The target is a bacterial PCRF domain-containing protein. Its binding site consists of a strand near the N-terminus and the helices beside it.

Target sequence: MALKVEVSVGELLDKITILEIKSERIDDPAKLVNVRRELELLRDTWNASPLAATDVAAEVTGLKTVNEELWEIEDDIRRHEAAADFGESFVKLARSVYHANDRRAALKKDLNLKCGSTLVEEKSYVDYSREKD

The binder is a 93-residue minibinder with four helices and one strand, which pairs with the target's strand.

Starting sequence: SPINARLRREALALFRRHLSERVYERAAPVVDEAFDHLESQEAAFVIELPVDPDDGDSVIDVMEFLKSAGGDPRQQDAAGEVDAEVEREIAAQ

In silico complex, binder last:
């Protein structure tokens, strides 16, 4: 079954990078089947959009990097929780989550702005091309 | 957005129908906050988030997406608590 949501460009591409990380790191074959299927569906959604012509490589690379950092930080947090180690190193890890998520949110916002600006610019260029007398 | 409002109701109904009341009470506020924040953004796509209510990891994955889509990094502090409660509830079924 599935939930349906309306999402921005930034949310879609963020989820794609998370699914890419899961496909590279999860060992469970049953989970990998589901991850790969969802990744394919979302990649198809992105690639079918005219927005896919926008050069988003730098922002998507940044999102994947931040999500890889979050993956590792959250693993470390789980290890500290399991050991009941809530000292200074745990506080530093929690702050790292905040900082990483701030960068992630900024990258999603950058993607939304870039794709919005690119779409408006392309529309204006096409309009000039069609004003041929 | 009428589409966002309809999809929000459908998401809550799906969770109420398939999750235990205890898990639903934890999930519903997360759904509400995510849809509020998604409403504030320029929507470009409708996507499907797969969910298997008998698989705690599947529910956790959806909850993690919704918390991220809530847009405020400070609101993500409770993710581990929700995940642990969801896993315990699924295991008890």
């Amino acid at each position: 079954m599935a939930l349906k949501v309306e999402v921005s460009v930034g949310e879609l591409l963020d989820k794609i990078t998370i699914l890419e990380i899961k496909s590279e790191r999860i060992d469970d074959p049953a989970k990998l089947v589901n991850v790969r299927r969802e990744l394919e569906l979302l990649r198809d959604t992105w690639n079918a959009s005219p927005l896919a012509a926008t050069d988003v490589a730098a922002e998507v690379t940044g999102l994947k990097t931040v999500n890889e950092e979050l993956w590792e930080i959250e693993d470390d947090i789980r290890r500290h929780e399991a050991a009941a180690d809530f000292g200074e190193s745990f506080v530093k890890l929690a702050r790292s989550v905040y900082h990483a998520n701030d960068r992630r949110a900024a990258l999603k916002k950058d993607l939304n702005l870039k794709c919005g600006s690119t779409l408006v610019e392309e529309k204006s260029y096409v309009d000039y091309s069609r004003e041929k007398d | 957005s009428p589409i966002n409002a309809r999809l929000r109701r459908e998401a809550l109904a799906l969770f109420r129908r398939h999750l235990s009341e205890r898990v639903y009470e934890r999930a519903a506020p997360v759904v509400d906050e995510a849809f509020d924040h998604l409403e504030s953004q320029e929507a470009a796509f409708v996507i499907e988030l797969p969910v298997d209510p008998d698989d705690g990891d599947s529910v956790i994955d959806v909850m993690e997406f919704l918390k991220s889509a809530g847009g405020d990094p400070r609101q993500q502090d409770a993710a581990g608590e929700v995940d642990a409660e969801v896993e315990r509830e699924i295991a008890a079924q």

Every structure here, and every gain, loss or neutral effect, is computed rather than measured. Each trial modifies the working design, the best so far, and is compared with it. Mutations carry forward only where stated.

## Trial 1: positions 7 and 68

Q: What happens with alanine in place of Leu7 in helix 1 and asparagine in place of Ser68 in helix 3?

A: Predicted affinity rises, and both mutations enter the working design. Ala7 touches target Leu3, whereas leucine touched Lys4 and Val5. Asn68 keeps serine's hydrogen bonds to target Arg104 and Lys108 and adds packing against Ile18 and Arg104. That fuller fit may help, but neither mutation is tested alone.

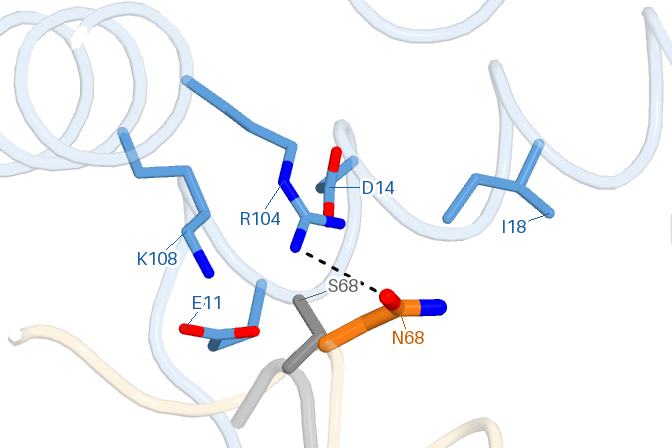
Asparagine (new, orange) in place of Ser68 (old, gray), with target residues including Ile18, Arg104 and Lys108 in blue. Throughout, dashed lines are the polar contacts of just the one model drawn; the text follows the consensus of the predictions, so the two can differ.

## Trial 2: positions 3 and 73

Q: How about histidine in place of Ile3 in helix 1, with leucine in place of Pro73 in helix 4?

A: The design ranks lower. His3 loses target Val5, while Leu73 keeps Tyr98 but gives up proline's contacts with Asn101 and Asp102. Either loss could contribute.

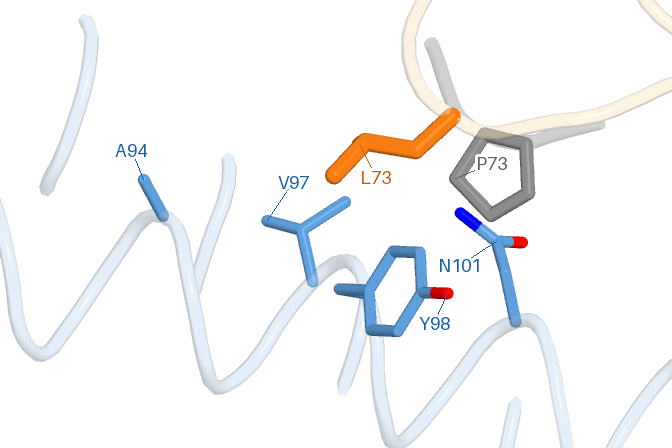
Leucine in place of Pro73 near target Tyr98 and Asn101, with the old binder laid onto the new pose.

## Trial 3: position 41

Q: What does glycine do in place of Gln41, in the loop before the binder's strand?

A: Predicted affinity falls sharply. Glutamine rests against target Ser8 and hydrogen-bonds to it, whereas glycine makes no lasting contact. Removing the side chain probably costs an anchor and may loosen the loop.

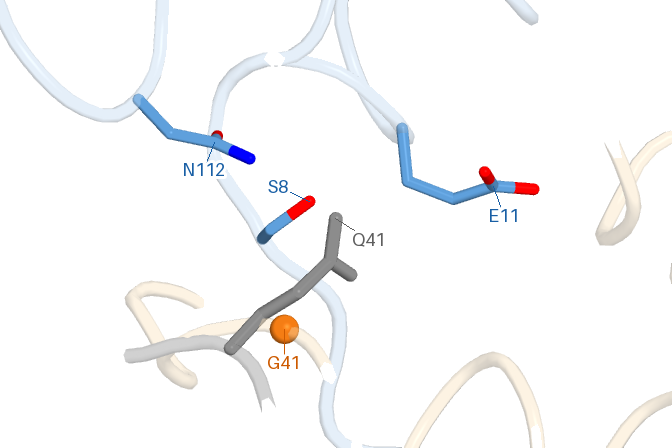
Glycine in place of Gln41, with target Ser8, Glu11 and Asn112.

## Trial 4: position 3

Q: Does tyrosine in place of Ile3 make a difference?

A: The ranking is about the same. The ring retains target Lys4 and Glu6 but loses Val5, suggesting that this particular contact is dispensable.

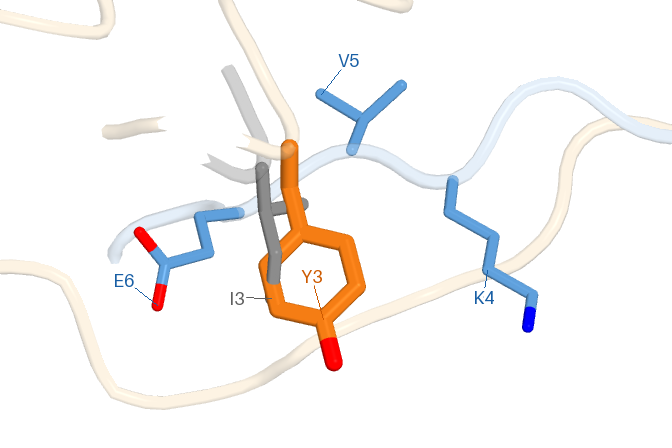
Tyrosine in place of Ile3, beside target Lys4, Val5 and Glu6.

## Trial 5: positions 62 and 68

Q: What follows from serine in place of Val62 and glutamine in place of Asn68, both in helix 3?

A: This is a poorer predicted binder. Small, polar serine loses valine's hydrophobic contact with target Leu3, while glutamine preserves asparagine's partners. That makes position 62 the likelier cause, though the pair is not separated.

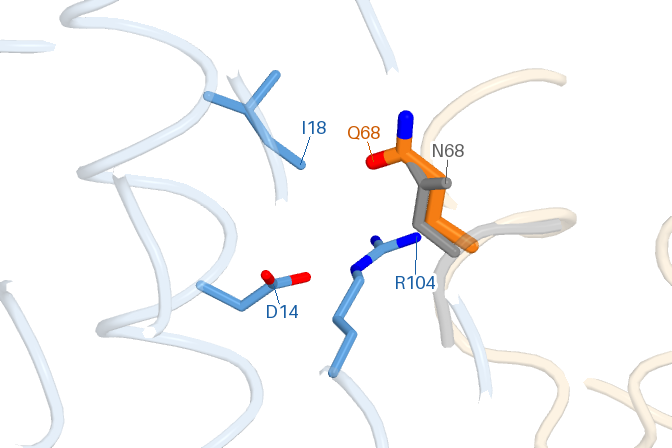
Glutamine in place of Asn68, with target Asp14, Ile18 and Arg104.

## Trial 6: position 45

Q: How does threonine fare in place of Phe45, in the binder's strand?

A: It is computed to be strongly unfavorable. Phenylalanine nestles among target Val9, Leu12, Thr45, Trp46 and Ser49, and its backbone pairs with Val7. Threonine holds none of these contacts, and the binder shifts. The ring appears to anchor the strand in a largely hydrophobic pocket.

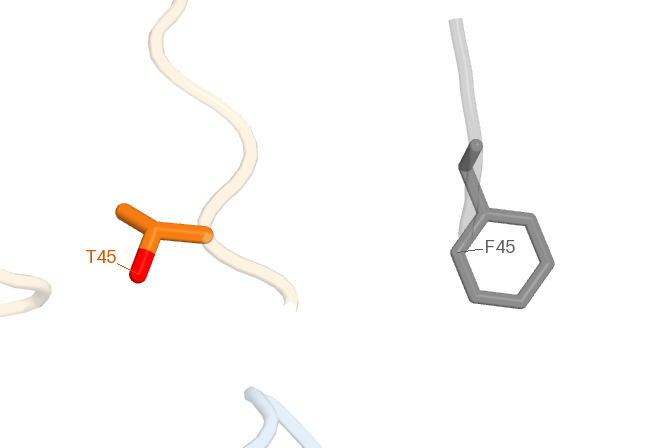
Threonine in place of Phe45, with the old binder laid onto the new pose and no target residue close enough to draw.

## Trial 7: position 3

Q: What about valine in place of Ile3?

A: Predicted affinity holds roughly steady. Valine, similarly branched but one carbon smaller, still reaches target Lys4, Val5 and Glu6.

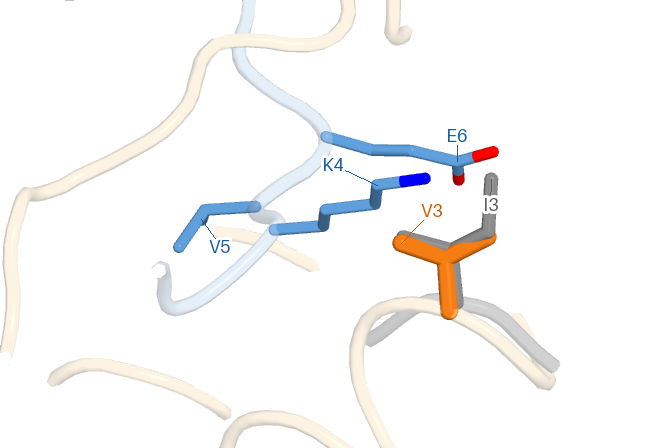
Valine in place of Ile3, beside target Lys4, Val5 and Glu6.

## Trial 8: position 10

Q: Does glutamine in place of Glu10, in helix 1, matter?

A: The mutation is computed to be about neutral. Both side chains lie against target Leu3, a contact that should not need a charge.

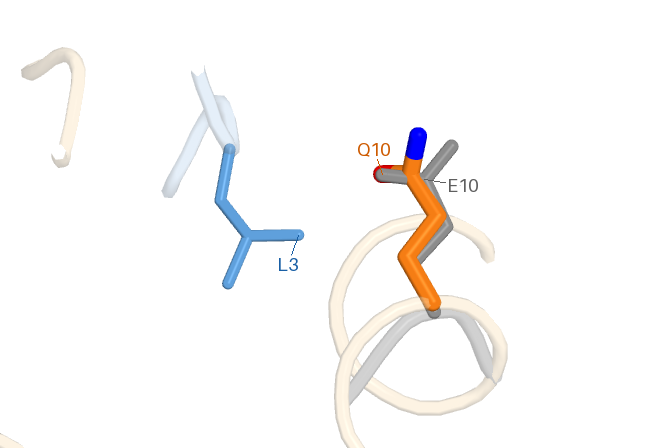
Glutamine in place of Glu10, beside target Leu3.

## Trial 9: position 84

Q: What does arginine do in place of Ala84, in helix 4?

A: It gives a better predicted binder and joins the working design. Alanine has no stable target contact, but arginine reaches Ile77, Arg78 and Glu81, forming a salt bridge with the last. Binder Glu87 and Arg88 also gain salt bridges, to target Arg78 and Glu81 respectively. Length and complementary charge probably secure this stretch of helix.

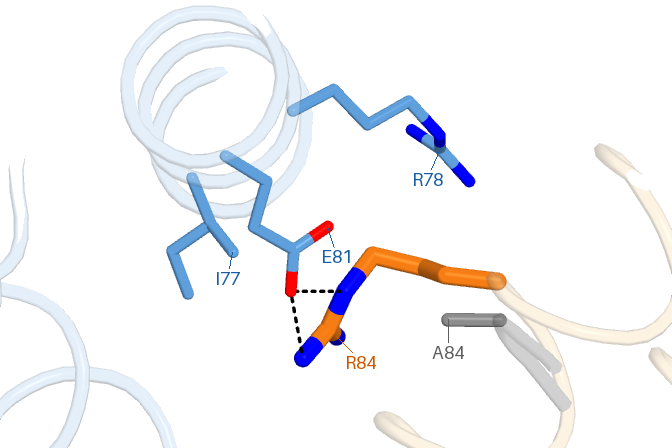
Arginine in place of Ala84, with target Ile77, Arg78 and Glu81.

## Trial 10: position 49

Q: How does tryptophan fare in place of Leu49, in the binder's strand?

A: Predicted affinity falls. Tryptophan keeps leucine's contacts with target Leu3, Val5 and Lys15, but binder Ala7 and Glu10 lose Leu3, and Pro50 loses target Glu38. The bulky ring may displace its neighbors.

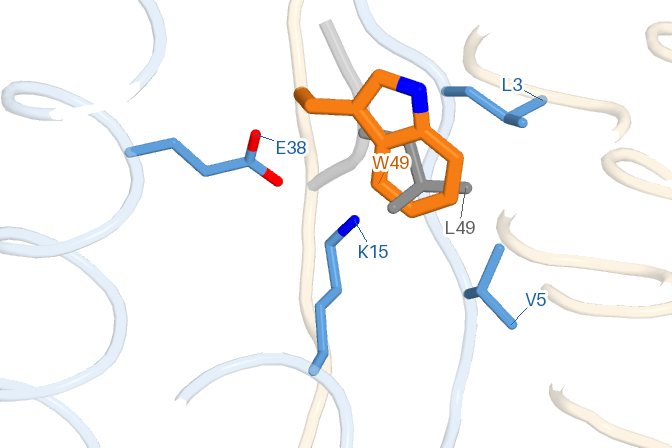
Tryptophan in place of Leu49, among target Leu3, Val5, Lys15 and Glu38.

## Trial 11: positions 38 and 49

Q: What if histidine in place of Leu38, in helix 2, accompanies tryptophan in place of Leu49?

A: The design ranks far lower. His38 adds a hydrogen bond to leucine's partner, target Glu11. Trp49 trades target Val5 for Glu38, and binder Asn68 loses target Ile18. The drop exceeds that for tryptophan alone, suggesting that histidine adds a cost in this combination.

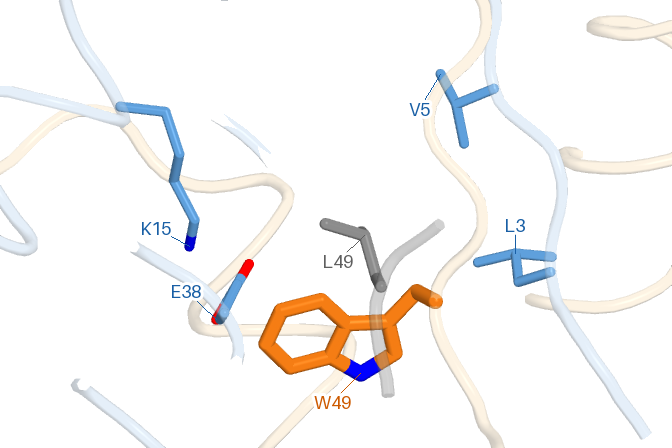
Tryptophan in place of Leu49, with target Leu3, Val5, Lys15 and Glu38.

## Trial 12: position 51

Q: What comes of threonine in place of Val51, in the loop after the strand?

A: Predicted affinity is essentially unchanged. Both residues hydrogen-bond to target Met1 through the backbone, which may explain why the side chain matters little.

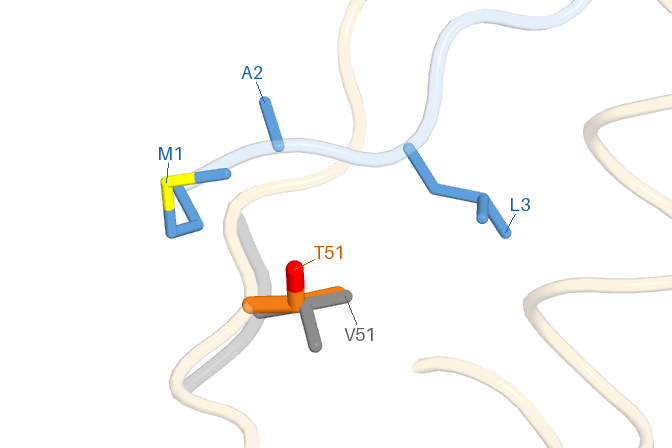
Threonine in place of Val51, near target Met1, Ala2 and Leu3.

## Trial 13: positions 3 and 76

Q: How about glutamate in place of Ile3, with histidine in place of Gln76 in helix 4?

A: The pair ranks about level with the working design. Glu3 keeps target Glu6 but loses Lys4 and Val5, and His76 touches target Asn101 as glutamine does. Position 3 again seems tolerant.

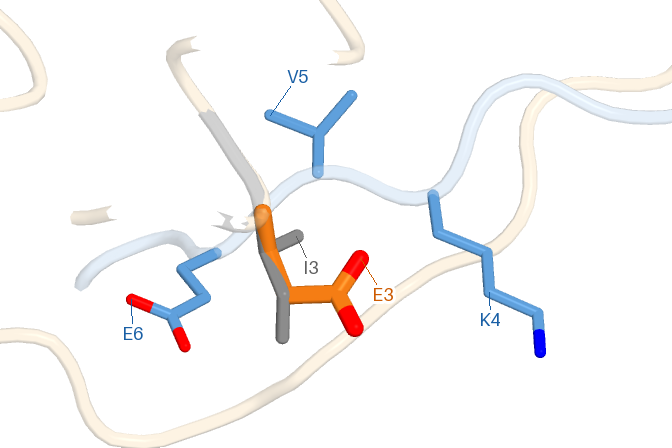
Glutamate in place of Ile3, beside target Lys4, Val5 and Glu6.

## Trial 14: position 64

Q: What happens with methionine in place of Glu64, in helix 3?

A: The computed effect is roughly neutral. A salt bridge to target Lys22 gives way to packing against the same lysine, which may compensate.

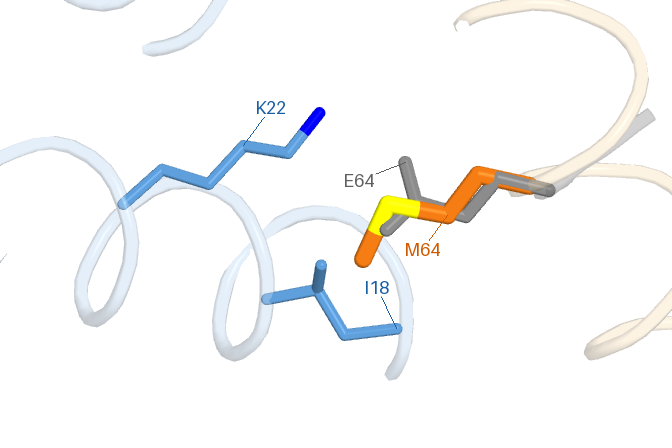
Methionine in place of Glu64, with target Ile18 and Lys22.

## Trial 15: positions 51 and 73

Q: What do isoleucine in place of Val51 and aspartate in place of Pro73 do together?

A: The ranking hardly moves. Ile51 adds packing against target Met1 and Ala2. Asp73 keeps proline's partners but brings a negative charge near target Asp102. A gain and a penalty may cancel, or both may be small.

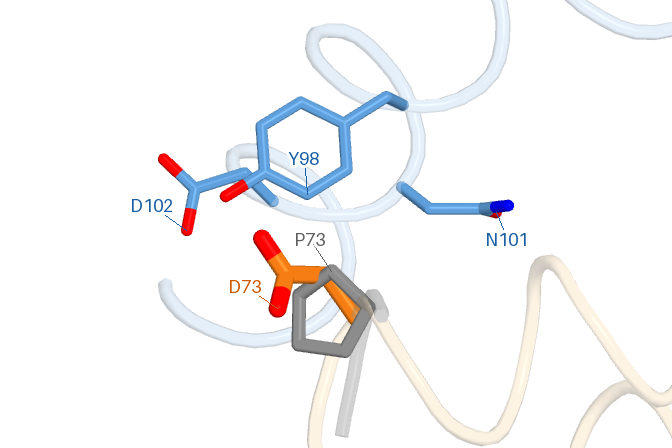
Aspartate in place of Pro73, with target Tyr98, Asn101 and Asp102.

## Trial 16: position 43

Q: How does histidine fare in place of Ala43, just before the strand?

A: It makes a comparable predicted binder. Histidine keeps alanine's contact with target Glu6, adds a hydrogen bond to it and touches Val7. The contacts do not explain the lack of benefit.

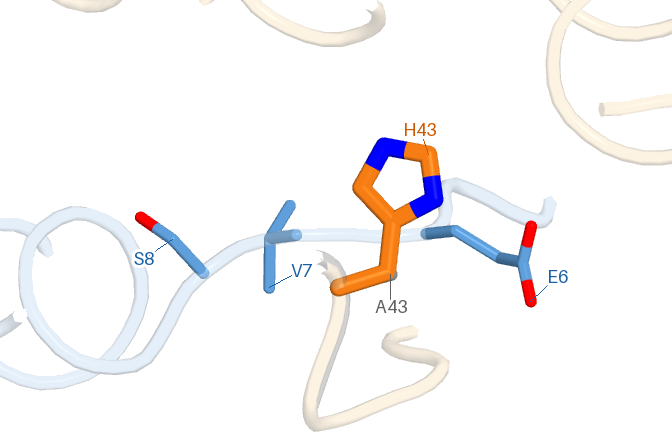
Histidine in place of Ala43, near target Glu6, Val7 and Ser8.

## Trial 17: position 44

Q: What about glutamate in place of Ala44, in the strand?

A: Predicted affinity stays about level. The backbone bond to target Val7 persists, and glutamate also reaches Val9 and Leu51. These hydrophobic partners may offer a charged side chain little.

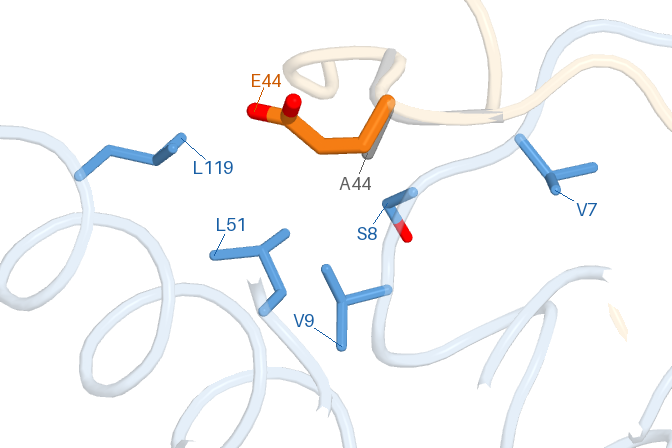
Glutamate in place of Ala44, with target residues including Val7, Val9 and Leu51.

## Trial 18: position 49

Q: What does tyrosine do in place of Leu49?

A: The mutation is computed to be unfavorable. Tyrosine keeps the backbone pairing and gains a hydrogen bond to target Lys15, but loses leucine's packing against Leu3 and Val5. Binder Pro50 and Phe65 also lose target Glu38 and Lys15, respectively. As with tryptophan, a large ring seems to disturb the surrounding fit.

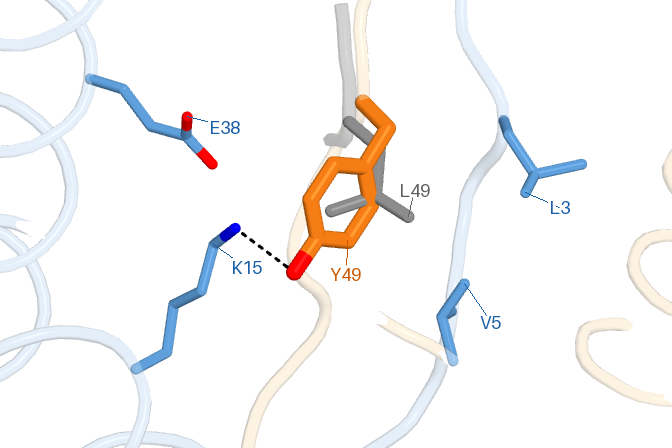
Tyrosine in place of Leu49, among target Leu3, Val5, Lys15 and Glu38.

## What the predictions favor

The best design overall is the working design from trial 9. It carries Ala7, Asn68 and Arg84 and ranks far higher than the start, with a confidently predicted interface.

Final sequence: SPINARARREALALFRRHLSERVYERAAPVVDEAFDHLESQEAAFVIELPVDPDDGDSVIDVMEFLKNAGGDPRQQDAAGEVDREVEREIAAQ

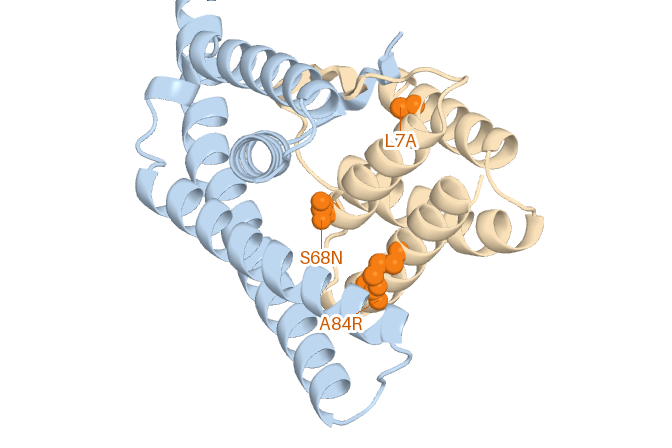
The final complex, with the target pale blue, the binder pale orange and side chains that differ from the start as orange spheres.

The predictions favor a binder whose residues 44 to 51 run along target Met1 to Val7, joined by backbone hydrogen bonds. In and beside this segment they favor a large hydrophobic ring at 45, a compact aliphatic leucine at 49, and glutamine at 41 to hydrogen-bond with target Ser8.

On the helices, they favor a long, positive side chain at 84, facing target Glu81. Asparagine at 68 with alanine at 7, and a hydrophobic residue at 62, are supported only by paired mutations. Positions 3, 10, 43, 44, 51 and 64 each tolerate some substitution.

The changes to avoid, by these predictions, are shrinking Phe45, stripping the side chain from Gln41 and putting a bulky aromatic at 49, even one that offers an extra hydrogen bond.